# Editing a nanobody against a dioxygenase beta subunit

Our target is the beta subunit of an aromatic-ring-hydroxylating dioxygenase from Alphaproteobacteria.

Target sequence: MTQKITLEEAAALLWQEADLLDHREYDAWLNLWSDDGIYVVPIEKGVEDFANRLNYAYDDGEMRRMRVARLKSSYSMSAIAAADTIRTVSRFVVTGERSNEIDIRAAQILVEYRRDKTRPIAANVDVTVRRTENGLKLVKKVIWLAHSEEAVSGVGYLL

Starting nanobody, numbered sequentially along the chain: QVQLVESGGGLVQAGGSLRLSCAASGRTNSTDAIGWFRQAQGKEREFVATIKIIGGSTYYTNSVKGRFTISRDDATNTVYLQMNSLKPEDTAIYYCAAQMFFLNVRYDDPDDYDYWGQGTQVTVSS

The predicted pose of the binder on its target:
């Protein structure tokens, strides 16, 4: 029988993800994902028909790998270095459960530091986590940016 | 993941016109911009024009301003390049290219475009 995923286990995975991203451990971040996982940054608030809407990101595994490859190239080769980021993930709420998956909602507050300026990036995050033979994996992460419908630009990092 | 197919190239006399089409398909719903580059024989690929999907802003290289117009049909996910007052210097293979959101900063640099079509030949005779 498959053990249910606890909220504490799911929260620990999201904290691990945040730590990896803020330390630019992109290959380790890719390994947190299931092959069928979907990374989404919607533009239109409250609309979950992502396949039929324009999004800032709507990535399958291949697209996630492409983003990582681009970030590694841009960071290492650019005088315009990628921004430093520090994020917190908190306020975890279970929104759904299945035998091998849990859905949670959380708050993500990211501070970007670039060229002597800081910029807060606030989002609500919807995440699905799956228990697999290889441990817990991300299956879906939807980053609902507070300012998604304003012309968002300059995001050269993963959310 | 994004497929781009150009059409509309051909042979035309100087002063003539052509309209290029770029049909985009696949996972196109994170595309920030679609544009055109060209490559003349023995030369590097150069920027021609691009259109932003949000807002519809357009950008052109100086040598084509006033002669070329880029436009987009949302219903068919197709981008057009209307080329008027063609000159022999416009002879090149024309490539359609797409930028994805959050990966790219420069609309006029081919290294910042993630997907490319196979190209269509435009030849302008004198």
């Amino acid at each position: 029988m498959t053990q249910k995923i606890t909220l504490e286990e799911a929260a620990a995975l999201l904290w691990q993800e945040a730590d990896l991203l803020d330390h630019r451990e992109y290959d380790a971040w890719l390994n947190l994902w299931s092959d069928d996982g979907i990374y989404v940054v919607p533009i239109e608030k409250g609309v979950e028909d992502f396949a039929n809407r324009l999004n800032y990101a709507y990535d399958d595994g291949e697209m996630r790998r492409m983003r990582v490859a681009r970030l590694k190239s841009s960071y290492s080769m650019s005088a315009i270095a990628a921004a430093d980021t520090i994020r917190t993930v908190s306020r975890f709420v279970v929104t759904g459960e299945r035998s091998n998956e849990i859905d949670i909602r959380a708050a993500q507050i990211l501070v970007e530091y670039r060229r002597d300026k800081t910029r807060p990036i606030a989002a609500n995050v919807d995440v699905t986590v799956r228990r697999t033979e290889n441990g817990l994996k991300l299956v879906k992460k939807v980053i609902w940016l507070a300012h998604s419908e304003e012309a968002v630009s300059g995001v050269g990092y993963l959310l | 993941q994004v497929q781009l197919v150009e059409s509309g190239g051909g042979l035309v006399q100087a002063g003539g016109s052509l309209r290029l089409s770029c049909a985009a398909s696949g996972r196109t719903n994170s595309t920030d911009a679609i544009g055109w580059f060209r490559q003349a024989q023995g030369k590097e690929r150069e920027f021609v024009a691009t259109i932003k999907i949000i807002g519809g802003s357009t950008y052109y290289t100086n040598s084509v301003k006033g002669r070329f117009t880029i436009s987009r049909d949302d219903a068919t996910n197709t981008v057009y390049l209307q080329m008027n007052s063609l000159k022999p210097e416009d002879t090149a293979i024309y490539y359609c290219a797409a930028q994805m959101f959050f990966l790219n900063v420069r609309y006029d640099d081919p290294d910042d475009y993630d997907y490319w079509g196979q190209g269509t030949q435009v030849t302008v005779s004198s």

Every structure and every change in binding here is computed rather than measured.

## The CDR1 and CDR3 contacts

We begin with N104K, in the binder's CDR3, where the asparagine hydrogen-bonds to target R70. Set against the template, our best design so far, this mutant is predicted to be a weaker binder. It has no reliable modelled position on the target. Plausibly, a positive lysine is unwelcome beside a positive arginine.

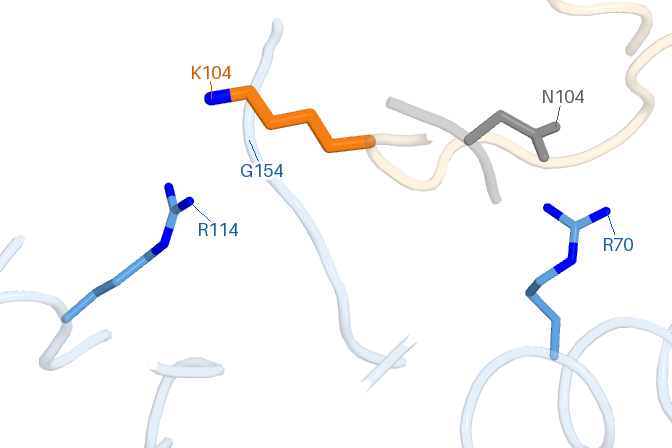
N104K with target R70, R114 and G154, showing the old side chain in gray, the new one in orange and target residues in blue. Dashes in these pictures mark polar contacts in a single prediction; the text goes by what most predictions agree on, which may be fewer bonds.

Next comes R27I, in CDR1. The arginine packs against target Y58 and D60, hydrogen-bonds to the Y58 backbone and forms a salt bridge with D60. With R27I, the binder is expected to grip the target less well. Its placement becomes uncertain, perhaps because isoleucine can supply neither the charge nor the hydrogen bond.

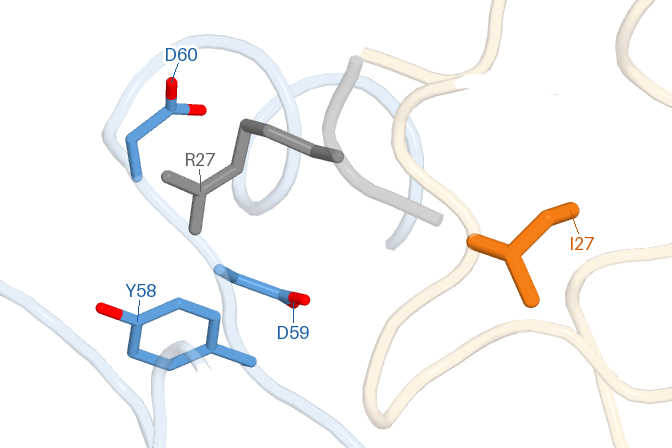
R27I, laid onto the earlier design's pose, with target Y58, D59 and D60.

Now take N29Y, F102Q and L103I together. Binder N29 hydrogen-bonds to the backbone of target F50, A51 and R53, and its own backbone pairs with that of N55. Binder F102 rests on target Y56, V152 and V155, and binder L103 on R67 and R70. The predicted effect is a large loss of affinity, with no convincing complex. Polar and hydrophobic contacts are both at stake, so we cannot blame any single edit.

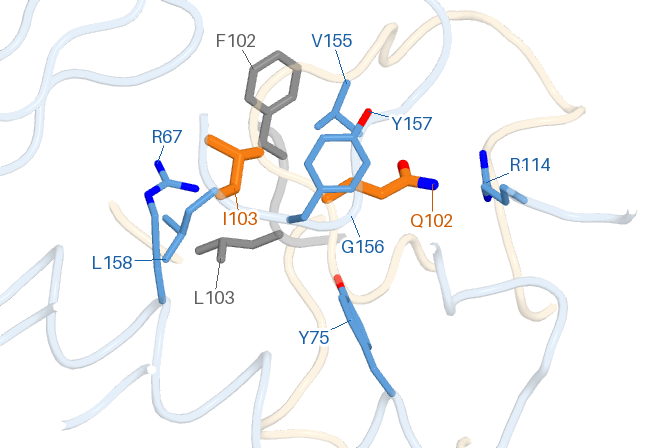
F102Q and L103I with target R67, Y75, R114, V155, G156, Y157 and L158.

Another mutant combines R27H, N104I and Y115F. These replace the binder's partners for target D60 and R70, plus a tyrosine lying against target M66. It should, by prediction, bind less avidly than the template, and how it docks is unclear. Histidine is shorter than arginine and mostly neutral, while isoleucine has no polar side chain, but their individual effects are unresolved.

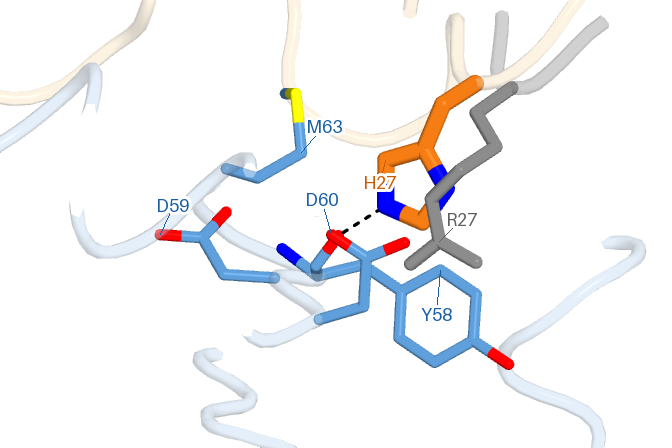
R27H with target Y58, D59, D60 and M63.

D112G removes a CDR3 aspartate that only grazes target R70. If the binder takes on this edit, its predicted engagement is impaired, and it finds no dependable orientation. So light a contact hardly explains that. The negative charge may help at a distance, or the aspartate may support the loop's shape.

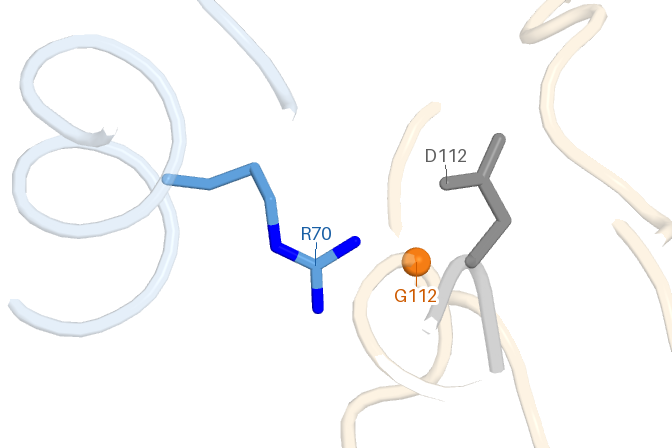
D112G with target R70.

## The target loop around L54

N29F puts an aromatic ring where the binder's asparagine bonds to the backbone of target F50, A51 and R53. Compared with the template, this is a weaker predicted binder, without a trustworthy placement. The likely reason is that exposed backbone wants hydrogen-bonding partners, and a phenyl ring is a poor substitute for an amide.

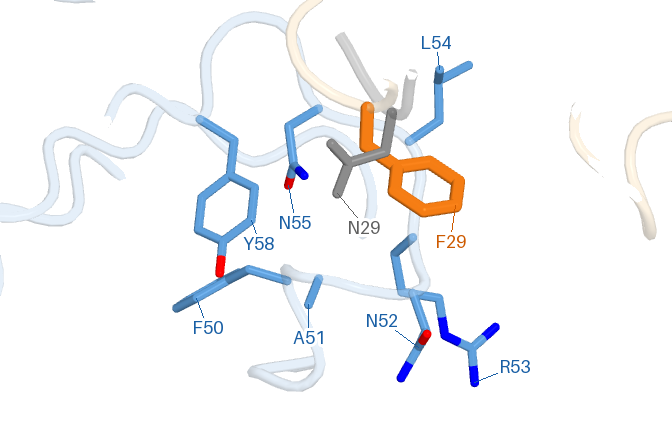
N29F with target F50, A51, N52, R53, L54, N55 and Y58.

What about F101W? This CDR3 phenylalanine nestles against target I43, L54, N55 and Y56, while its backbone hydrogen-bonds to R67. With tryptophan, the modelled grip is poorer, and the arrangement of the two proteins is in doubt. The double ring may be too bulky for the space.

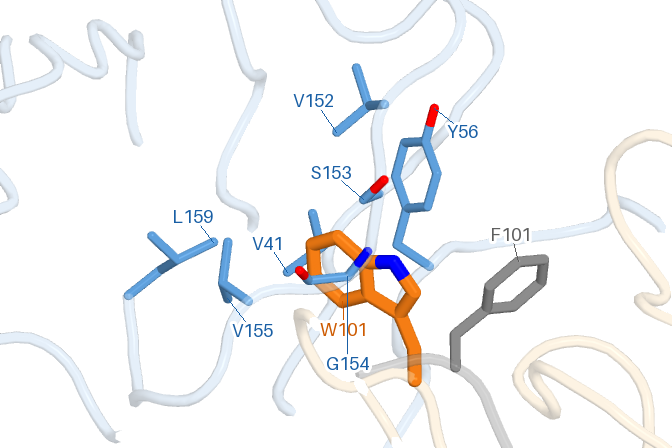
F101W with target V41, Y56, V152, S153, G154, V155 and L159.

F101Y adds just a hydroxyl to that same ring, in the same largely hydrophobic patch. The prediction marks this edit as affinity-reducing, and again no clear binding mode emerges. Both replacements are larger and more polar than phenylalanine, which suggests a snug site suited to a plain ring.

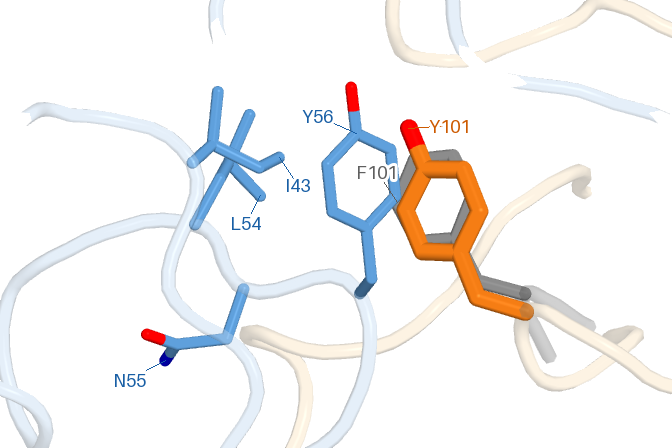
F101Y with target I43, L54, N55 and Y56.

N29T offers the backbone of target F50, A51 and R53 a small hydroxyl-bearing side chain in place of the amide. This mutant is expected to bind far less avidly than the template, and it cannot be placed with any certainty. Being small and polar is apparently not enough. Asparagine's reach and geometry probably matter, which would account for the aromatic replacements too.

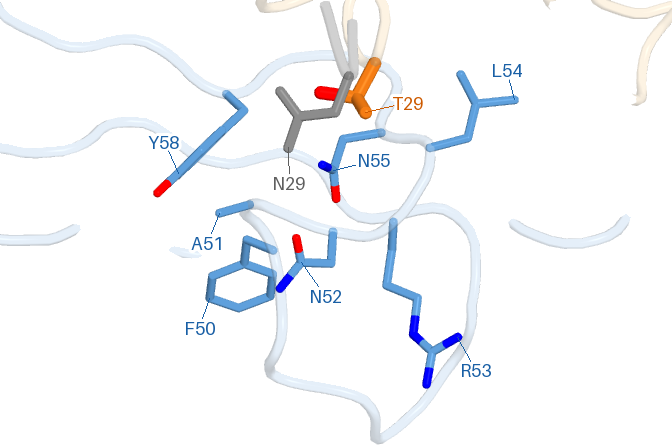
N29T with target F50, A51, N52, R53, L54, N55 and Y58.

## The periphery of the interface

V105G removes a CDR3 side chain that has no lasting contact with the target. With this edit, predicted engagement is enhanced, and the mutant becomes our template. The glycine makes no steady contact either, and neighbouring N104 actually loses its hydrogen bond to target R70. The contacts don't explain the gain, though glycine may let the loop adopt a more comfortable shape.

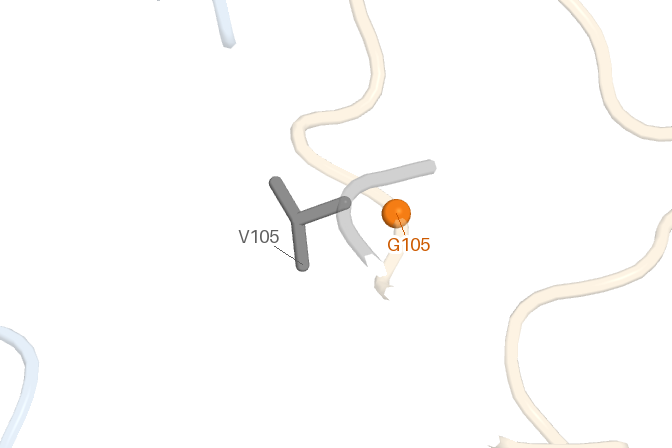
V105G, with no target residue close enough to be drawn.

On that template, D111G replaces a CDR3 aspartate that just brushes target R70. The mutant is predicted to be a roughly equivalent binder, so we keep the template as it is. Glycine brushes R70 too. Position 111 seems to ask less of its side chain than position 112 did in the starting design.

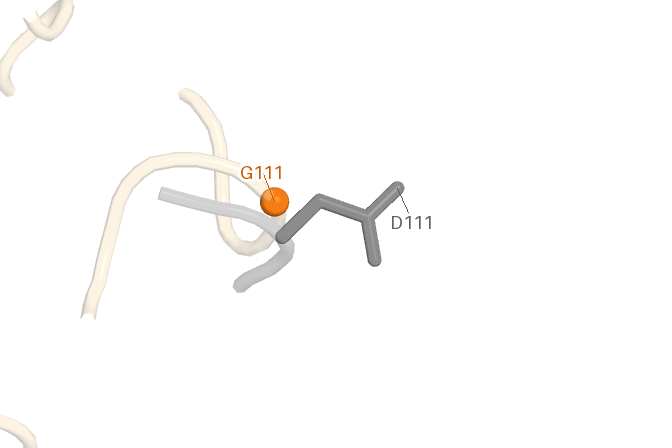
D111G, with no target residue near enough to appear.

I54L is in CDR2, where the binder's isoleucine leans on the target's L54. With leucine, the binder is computed to grip better, and we carry the edit forward. The new side chain meets the same partner. Elsewhere, binder M100 picks up target M66, and binder L103 comes away from R67. Moving the side chain's branch point may improve the fit and let the binder settle a little differently.

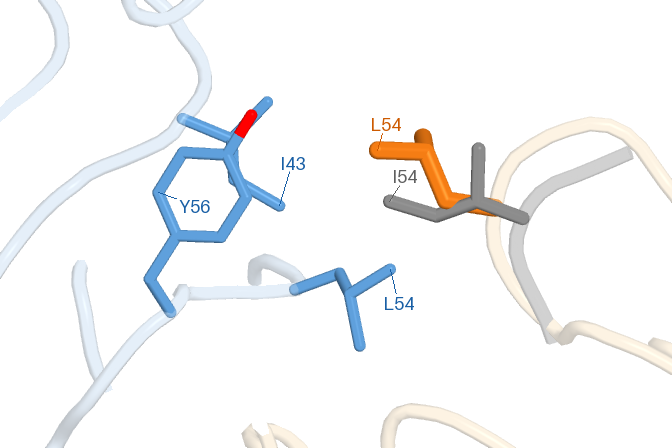
I54L with target I43, L54 and Y56.

## The helical face and its neighbours

Now consider I34M, L103W and D114L, all at once. Binder I34, in CDR1, has no persistent target contact. In this template, L103 lies against target R70 and L71, and D114 forms a salt bridge with R70. The combination is predicted to enhance affinity, and it becomes the template.

Binder M34 still makes no steady contact. W103 packs against target R67 and R70, with a backbone hydrogen bond to R70, while L114 trades the salt bridge for packing on M63 and M66. Binder Q1 gains a hydrogen bond to target D60, and F102 reaches V41. Binder R27, M100 and F101 lose their packing on target M63, M66 and N55, respectively. A broad aromatic ring suits arginines, and leucine suits methionines, so both are plausible contributors, but this mutant does not isolate either.

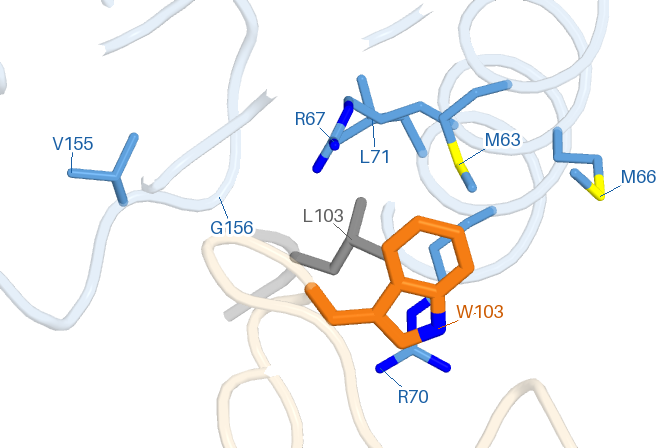
L103W with target M63, M66, R67, R70, L71, V155 and G156.

We return to N104K in this new setting, where the asparagine only skims target R70, R114, V155 and G156. The mutant is expected to bind less avidly than the template. Lysine makes glancing contact with target R70 and A81, and binder W103 adds packing on M66. This time there is no N104 hydrogen bond to lose, so positive charge near the target's arginines is the explanation that better fits both attempts.

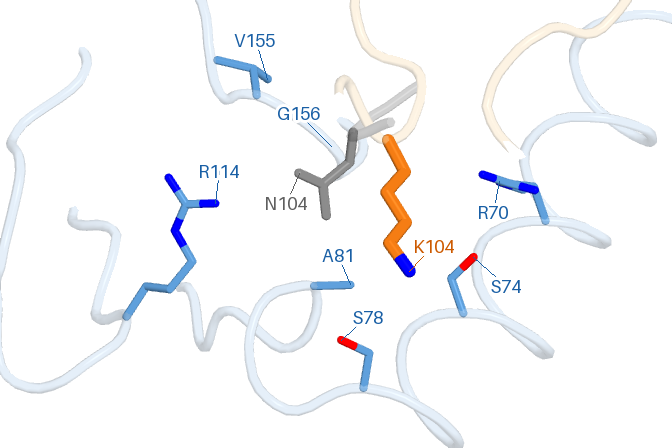
N104K with target R70, S74, S78, A81, R114, V155 and G156.

Here are N29F, W103L and D112R together. Binder N29 holds its hydrogen bonds to the target loop and also packs on Y58. W103 covers target R67 and R70, and D112 now forms a salt bridge with R70. With these edits, predicted engagement is severely impaired, and the template stands.

Binder F29 packs on target A51 and Y58 and keeps the backbone pairing with N55, but the bonds to F50, A51 and R53 disappear. L103 retains only packing on R70, and R112 merely grazes target S74. Binder L114 picks up R70, while Q1 loses its bond to D60 and R27 its packing on Y58 and D60. Lost hydrogen bonds, a smaller side chain and a reversed charge could all contribute, in shares we cannot separate.

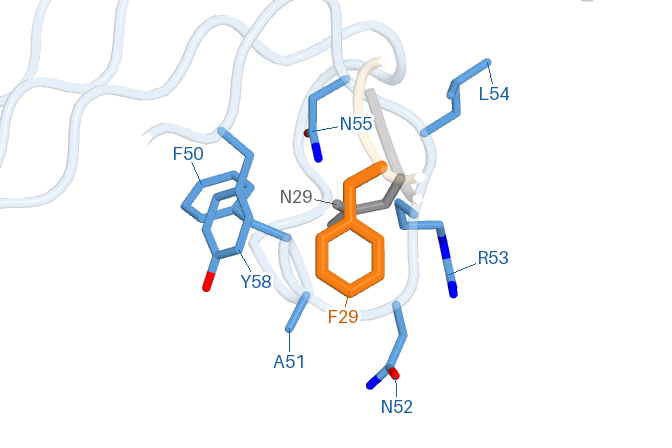
N29F with target F50, A51, N52, R53, L54, N55 and Y58.

## What this target wants

The best design carries I34M, I54L, L103W, V105G and D114L. Its predicted binding is far better than that of the starting nanobody, and its interface is modelled with confidence.

Its sequence: QVQLVESGGGLVQAGGSLRLSCAASGRTNSTDAMGWFRQAQGKEREFVATIKILGGSTYYTNSVKGRFTISRDDATNTVYLQMNSLKPEDTAIYYCAAQMFFWNGRYDDPDDYLYWGQGTQVTVSS

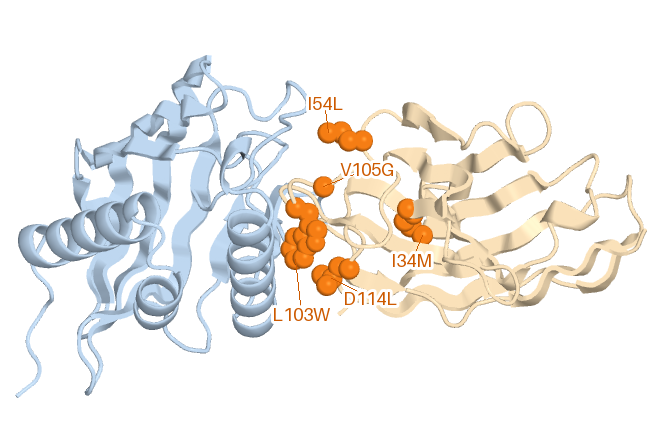
The whole final complex, with the target in pale blue, the binder in pale orange and side chains that differ from the start as orange spheres.

In CDR1, the predictions favor precise polar contacts: asparagine at 29 for the backbone of the target's F50 to R53 loop, and arginine at 27 beside target Y58 and D60. Binder Q1 adds hydrogen bonds to target D60 and E62.

In the hydrophobic centre, they favor leucine at binder position 54, against target L54 and A151, and phenylalanine at 101, against I43, L54 and Y56. Binder F102, never edited alone, covers target V41, Y56, L145, V152 and V155.

Along the helix, the favored design places tryptophan at 103 over target R67 and R70, and leucine at 114 on M63 and M66, though these arrived together with M34. Aspartate at 112 pairs with target R70, and glycine at 105 appears to help indirectly.

The predictions argue against lysine at 104, a larger or more polar ring at 101, and giving up the binder's R27, N29 or D112.